Engineer: The target is a rhodanese domain-containing protein from leotiomyceta, possibly just one domain of it: MATIGTLQRISAAKLSALLLAEQAAGTSSVAVVDVRDDDYLGGHIKGCINMPSRSLDATMPTLMRRLEGKKTVVFHCALSQQRGPSAALRYLRERDQSLASSTTTTTTTDSAEDSASAEPQTVYVLDRGFVGWQEKYGEDERLTEGYSKELWKDGYWM

The starting design is a 93-residue minibinder: SPENTGKWIFNQTVKVLERKSSDPKYKKYLNVIKSLSEKEKEKALKVLIDFAKNQIPYKVTAENFAEIIAKLAGVKDLEELKEVIIDVFKDIF

Computed backbone of the complex, before any changes:
Amino acid sequence: MATIGTLQRISAAKLSALLLAEQAAGTSSVAVVDVRDDDYLGGHIKGCINMPSRSLDATMPTLMRRLEGKKTVVFHCALSQQRGPSAALRYLRERDQSLASSTTTTTTTDSAEDSASAEPQTVYVLDRGFVGWQEKYGEDERLTEGYSKELWKDGYWM
Amino acid sequence: SPENTGKWIFNQTVKVLERKSSDPKYKKYLNVIKSLSEKEKEKALKVLIDFAKNQIPYKVTAENFAEIIAKLAGVKDLEELKEVIIDVFKDIF
Repeated sequence: MATIGTLQRISAAKLSALLLAEQAAGTSSVAVVDVRDDDYLGGHIKGCINMPSRSLDATMPTLMRRLEGKKTVVFHCALSQQRGPSAALRYLRERDQSLASSTTTTTTTDSAEDSASAEPQTVYVLDRGFVGWQEKYGEDERLTEGYSKELWKDGYWM
Repeated sequence: SPENTGKWIFNQTVKVLERKSSDPKYKKYLNVIKSLSEKEKEKALKVLIDFAKNQIPYKVTAENFAEIIAKLAGVKDLEELKEVIIDVFKDIF
């Protein structure tokens, strides 16, 4: 059962390395889920899935389908203190509930016979969110799309 | 930088309050924050910069932010302001 205590965090540096390794290998086993709402501005991690947290209950079935087959899933929001962790926990609970429903047909056969893969999908929260990410990788066009340097420079007063 | 992160959070606070301002409680505190002088805004900003430097939990940050705003603006109902700021921060953090 997924809990706050089992929720893992990943640094921007480690996520960047994973994404660059995926690019070099031509694989797509890592998914990034950006749950920012109206603050989905000033760039995003290249290739991310934007599933705004405000509508996540309605979009969860779509998100689960998109994440099928991914080995690594990384959730984040702007700061990854509330929205990102909550979304990751909701996904884990829905995934684990779905796996429990299908235990007799899938898990027993594949897990018992000859596979060493007991950990089919790892779920992380990106530590410090997009605000932390953009400080290091905002201008790296391999990793960040749509970056607005102006928006993040000095954090201008409105 | 911590300064830029703090300013970003301040701006998002105003934006979220604006979005919720059909509720008179949120409109009231939007107006309070808008009434702060530049020097007063800089004092309140330091609370948010401290979060950015030290990754202080968002609820503690919200309470400290509410406390400095209440002191600067003479807000009587600090607990209501804390509740509003915590709710706003849930949409940001």

How does it sit?

Analyst: All structures and binding effects here are computed, not measured. The binder's first helix lies across target Leu79, Val131, Trp152 and the tail ending in Met158. The binder's C-terminus meets target Gln81, Gln82 and Arg83 through backbone hydrogen bonds.

Engineer: The first round of binder substitutions is Arg19Ile + Lys90Asn. What happens?

Analyst: Arg19 forms a salt bridge with target Asp38, though near the like charge of target Arg54, while Lys90 grazes target Gln82 and Arg83. The pair is strongly disfavored by the calculation. No reliable pose emerges, possibly because the salt bridge is gone.

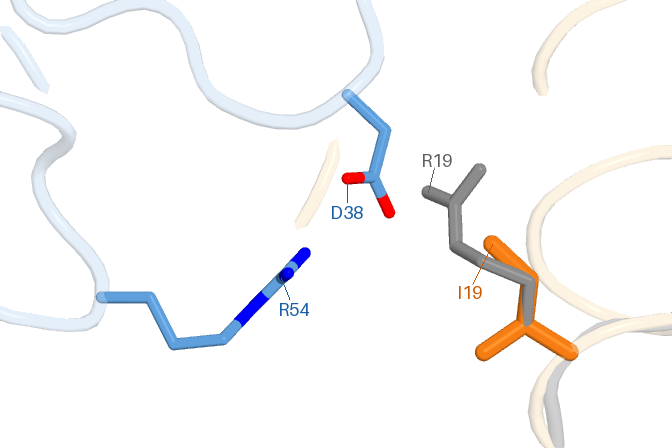
Arg19Ile overlaid on the earlier pose near target Asp38 and Arg54, with the old side chain gray, the new orange and target residues blue. Dashes in these pictures mark polar contacts in a single prediction; the text goes by what most predictions agree on, which may be fewer bonds.

Engineer: And Lys7Arg + Lys41Trp?

Analyst: Lys7 brushes target Asp154 and Gly155, and Lys41 brushes target Trp157. The variant is predicted to bind far more weakly. It cannot be placed with confidence, which such slight contacts don't explain.

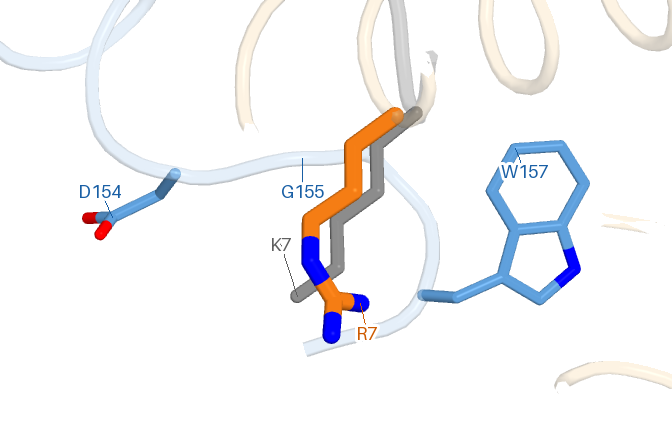
Lys7Arg beside target Asp154, Gly155 and Trp157.

Engineer: What about Arg19Tyr + Phe93Trp?

Analyst: Arg19 pairs with target Asp38; Phe93 rests on target Leu79 and Gln81 and bonds backbone to backbone with Gln81 and Gln82. This is a much poorer predicted binder, with no settled pose. Lost charge or an oversized ring could be responsible.

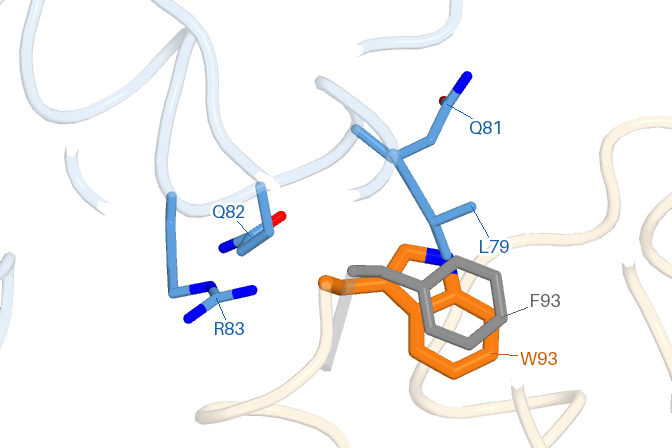
Phe93Trp with target Leu79, Gln81, Gln82 and Arg83.

Engineer: Tyr58Phe + Lys71Glu?

Analyst: Tyr58's backbone bonds to target Gln81, and Lys71 has no lasting contact. The change is predicted to be harmless but no gain, so the start remains the working design. Phe58 keeps that bond and lies against target Gln81 and Gln82, suggesting the hydroxyl is dispensable in this design.

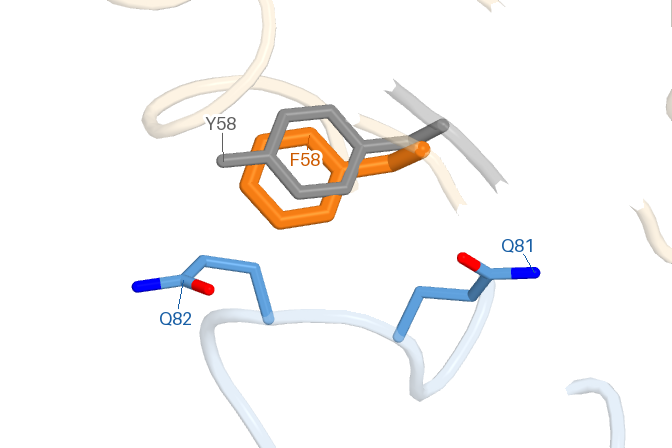
Tyr58Phe beside target Gln81 and Gln82.

Engineer: How does Trp8Val + Pro57Ile fare?

Analyst: Trp8 nestles among target Ala78, Leu79, Val131 and Trp152, while Pro57 skims target Gln81. The calculation strongly disfavors the pair and finds no dependable pose. Valine is probably too small for that hydrophobic patch, though losing proline may also loosen the binder's loop.

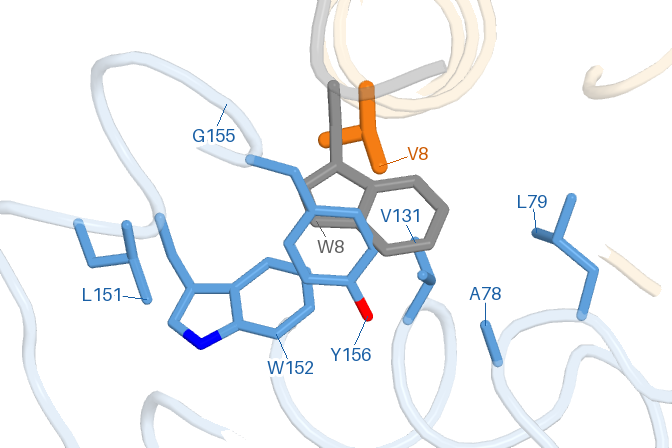
Trp8Val facing target Ala78, Leu79, Val131 and Trp152.

Engineer: And Pro57Leu + Phe93His?

Analyst: Both old residues meet target Gln81, and Phe93 also covers target Leu79. Replacing them is predicted to be very harmful, leaving the pose uncertain. Polar histidine may suit the leucine poorly, but the proline is again a suspect.

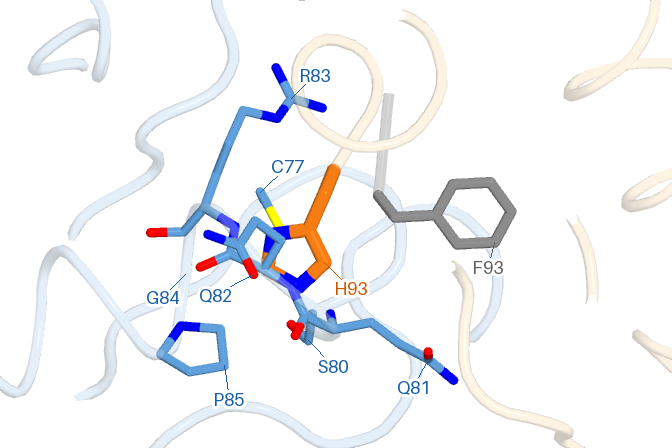
Phe93His overlaid on the earlier pose, near target Ser80, Gln81, Gln82 and Arg83.

Engineer: What about Gln12Arg + Ile92Val?

Analyst: Gln12 just reaches target Asp39, and Ile92's backbone bonds to target Arg83. The variant is predicted to bind more tightly and becomes the working design. Arg12 forms a salt bridge with target Asp38 and leans on Asp39, Val92 keeps the backbone bond, and binder Tyr58 gains a hydrogen bond to target Gln82. A positive charge plausibly suits the two aspartates, although either substitution could contribute.

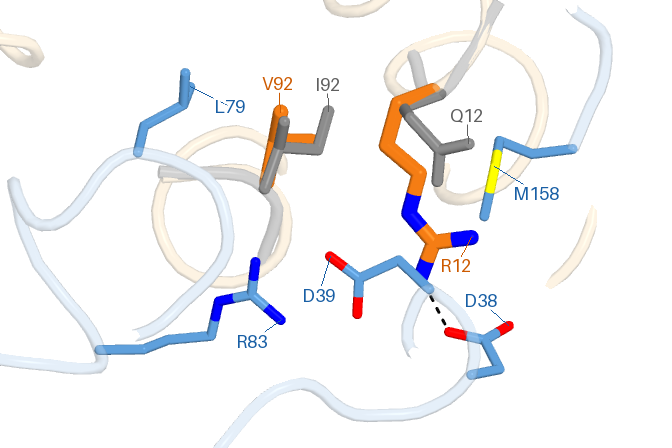
Gln12Arg and Ile92Val with target Asp38, Asp39 and Arg83.

Engineer: Lys7Asn + Trp8Phe?

Analyst: Lys7 grazes target Asp154, and Trp8 fills the hydrophobic patch, here including target Tyr156. The pair is favored by the calculation and carried forward. Phe8 keeps the same partners, Asn7 settles against target Gly155, and binder Arg12 reaches Tyr156. Binder Phe51 and Gln55 lose target Leu79 and Arg128, respectively. The smaller ring may let the helix seat better, but its effect isn't isolated.

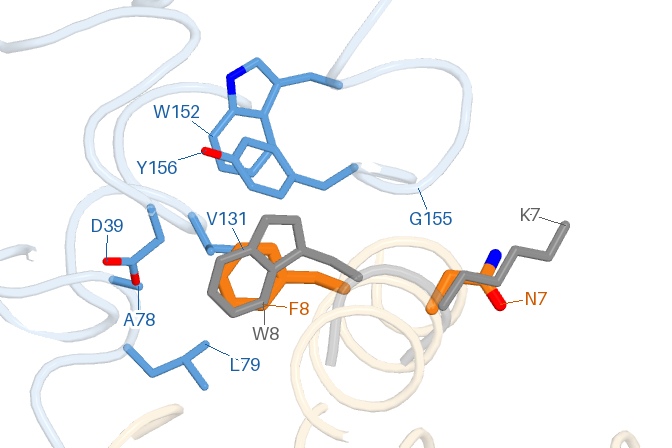
Lys7Asn and Trp8Phe with target Leu79, Val131, Trp152, Gly155 and Tyr156.

Engineer: How does Asn7Lys + Ile85Leu compare?

Analyst: Asn7 rests on target Gly155; Ile85 has no regular target partner. Predicted binding is about the same, so the working design stays. Lys7 only brushes Gly155. Elsewhere, binder Tyr58 loses its bond to target Gln82 while binder Asn4, Phe51 and Gln55 gain contacts, perhaps an even trade.

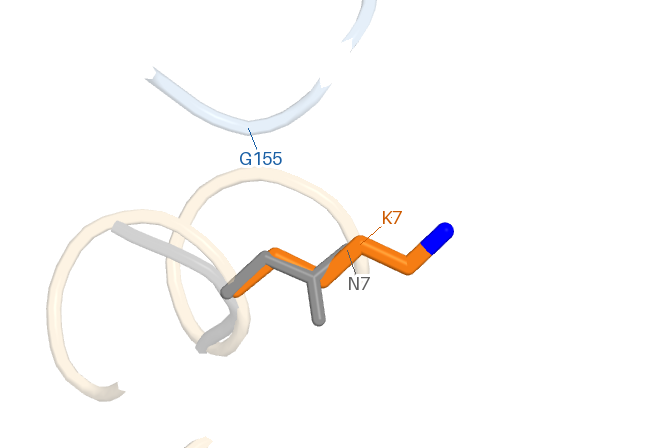
Asn7Lys beside target Gly155.

Engineer: And Lys59Glu + Leu78Lys?

Analyst: Neither binder residue steadily touches the target. The substitutions are predicted to be harmless, without improving anything, and aren't kept. The new side chains also stay off the interface, which probably explains it.

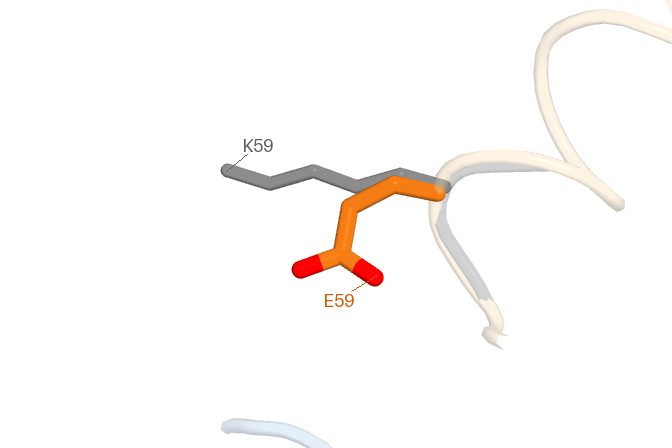
Lys59Glu, with no target residue close enough to draw.

Engineer: What about Tyr58Phe + Val92Ile?

Analyst: Tyr58 now lies against target Gln81 and Gln82, hydrogen-bonding to the latter, and Val92's backbone holds target Arg83. The variant is predicted to bind much more weakly. Ile92 keeps its bond, while Phe58 still touches Gln82 but bonds only to Gln81, through its backbone. The hydroxyl may matter now that it has a partner, unlike in the fourth round, or valine may matter more than its contacts suggest.

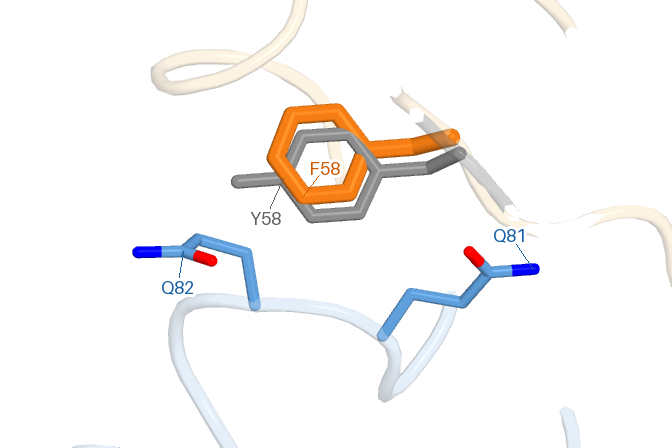
Tyr58Phe next to target Gln81 and Gln82.

Engineer: Thr5Leu + Lys15Tyr?

Analyst: Thr5 sits against target Val131, and Lys15 against target Met158. The result is a far poorer predicted binder. Leu5 only skims target Leu79 and Val131, while Tyr15 keeps Met158 and adds target Asp38. Binder Phe8 and Arg12 gain target Trp157, but Arg12 loses target Tyr156 and binder Ser1 loses its bond to target Glu135. The added bulk may nudge the helix out of place.

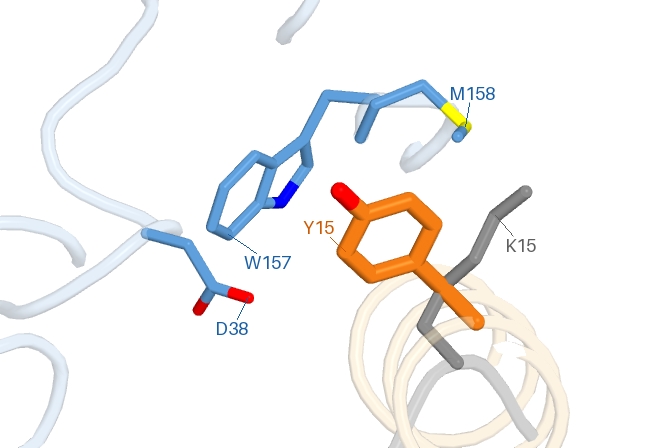
Lys15Tyr with target Asp38, Trp157 and Met158.

Engineer: How about Phe8Gln + Arg12Lys?

Analyst: Phe8 occupies the hydrophobic patch, and Arg12 engages target Asp38, Asp39 and Tyr156. This round is predicted to be very harmful. The pose shifts, and neither new residue holds a steady contact. Glutamine is probably too polar for the patch, and lysine may not replace arginine's broad, hydrogen-bonding tip.

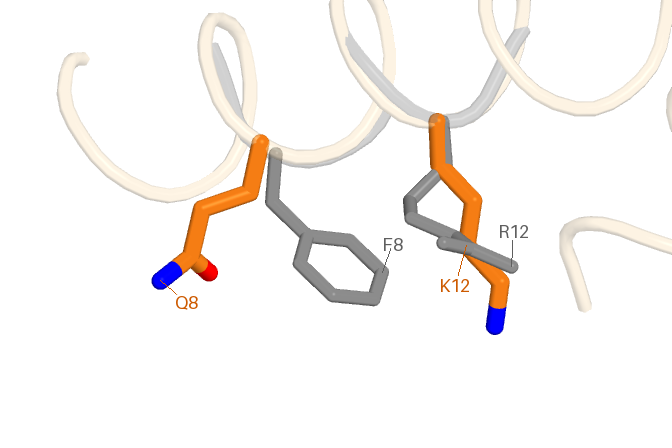
Phe8Gln and Arg12Lys, with the old binder overlaid on the new pose and no target residue close enough to draw.

Engineer: And Asn7Gln + Lys90His?

Analyst: Asn7 contacts target Gly155, and Lys90 lightly touches target Gln82 and Arg83. The calculation sees little difference, and the working design stands. His90 rests on Gln82 while Gln7 only grazes Gly155, small changes that may cancel.

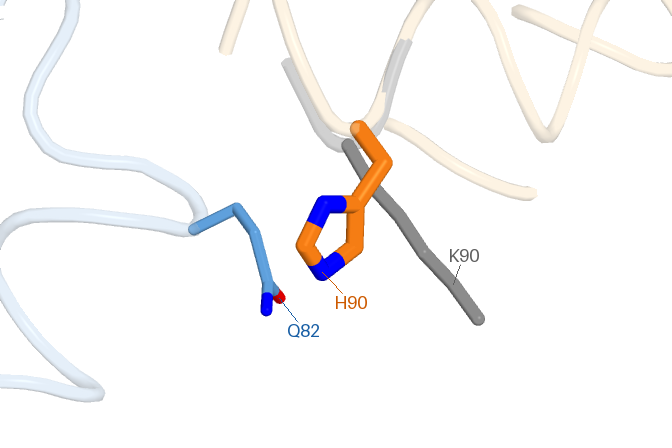
Lys90His beside target Gln82.

Engineer: Phe8Gln + Asn11Asp?

Analyst: Phe8 covers the hydrophobic patch; Asn11 bonds to the backbone of target Gly155 and lies against target Trp157. The pair is heavily disfavored by the calculation, with no trustworthy pose. Losing the ring is again a likely cause, and aspartate also lacks asparagine's hydrogen-bond donor.

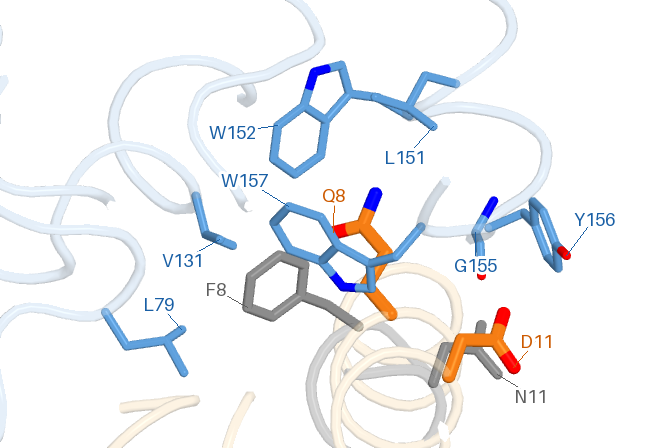
Phe8Gln and Asn11Asp with target Leu79, Val131, Trp152, Gly155 and Trp157.

Engineer: What about Arg12Pro + Val92Ile?

Analyst: Arg12 bridges to target Asp38, and Val92 bonds to target Arg83. The variant is predicted to bind far more weakly and has no clear placement. Proline removes the charge and probably distorts the helix, though Val92Ile also appeared in an earlier large loss.

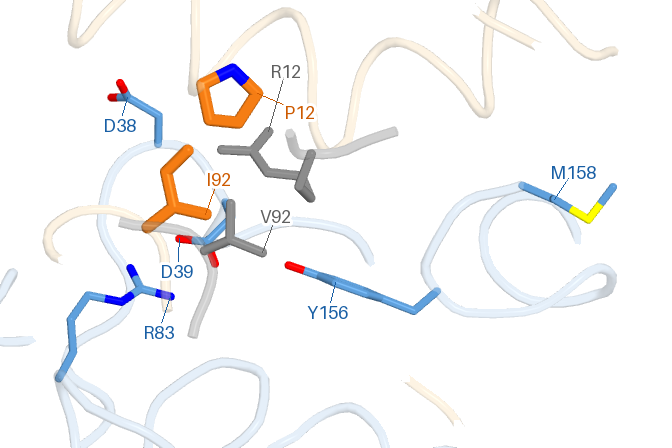
Arg12Pro and Val92Ile with target Asp38, Asp39, Arg83 and Tyr156.

Engineer: And Asn7Lys + Ala73Lys?

Analyst: Asn7 sits on target Gly155, and Ala73 has no steady target contact. The pair is predicted to be helpful and joins the working design. Lys7 just brushes Gly155 and Lys73 finds no partner, so the contacts don't explain the gain.

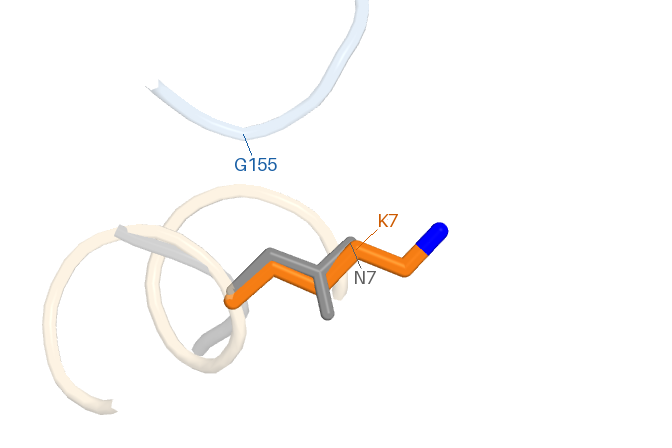
Asn7Lys near target Gly155.

Engineer: Which design is best overall?

Analyst: That one, a far better predicted binder than the start. It carries Trp8Phe + Gln12Arg + Ala73Lys + Ile92Val, with position 7 back to lysine: SPENTGKFIFNRTVKVLERKSSDPKYKKYLNVIKSLSEKEKEKALKVLIDFAKNQIPYKVTAENFAEIIAKLKGVKDLEELKEVIIDVFKDVF

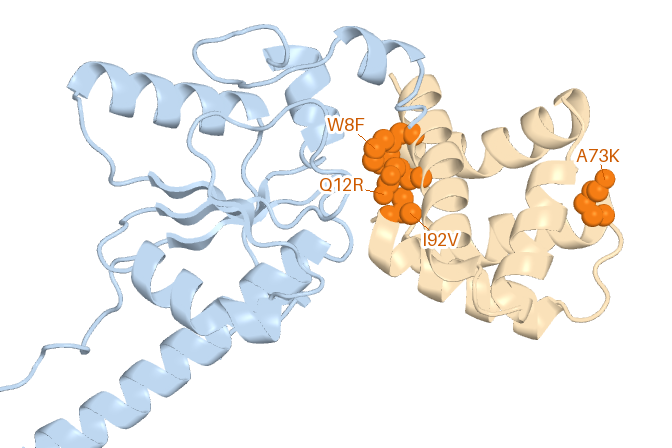
The final complex, with the target pale blue, the binder pale orange and side chains that differ from the start as orange spheres.

Engineer: So what does this target want from a binder?

Analyst: Substitutions came in pairs, so individual preferences are inferences. On the binder's first helix, the predictions favor an aromatic ring at position 8, phenylalanine in the best design, against target Ala78, Leu79, Val131, Trp152 and Tyr156. They also favor arginine at 12 for target Asp38 and Asp39, and keeping Asn11 against the target's tail.

Along target Leu79 to Arg83, they favor binder Tyr58 with its hydroxyl, Val92 and Phe93, supported by backbone hydrogen bonds from binder positions 91 to 93. Binder position 7 accepts several polar side chains.

The disfavored designs put small or polar residues at 8, lysine or proline at 12, or bulkier residues at 5 and 15, or they replace Arg19, Pro57 or Phe93.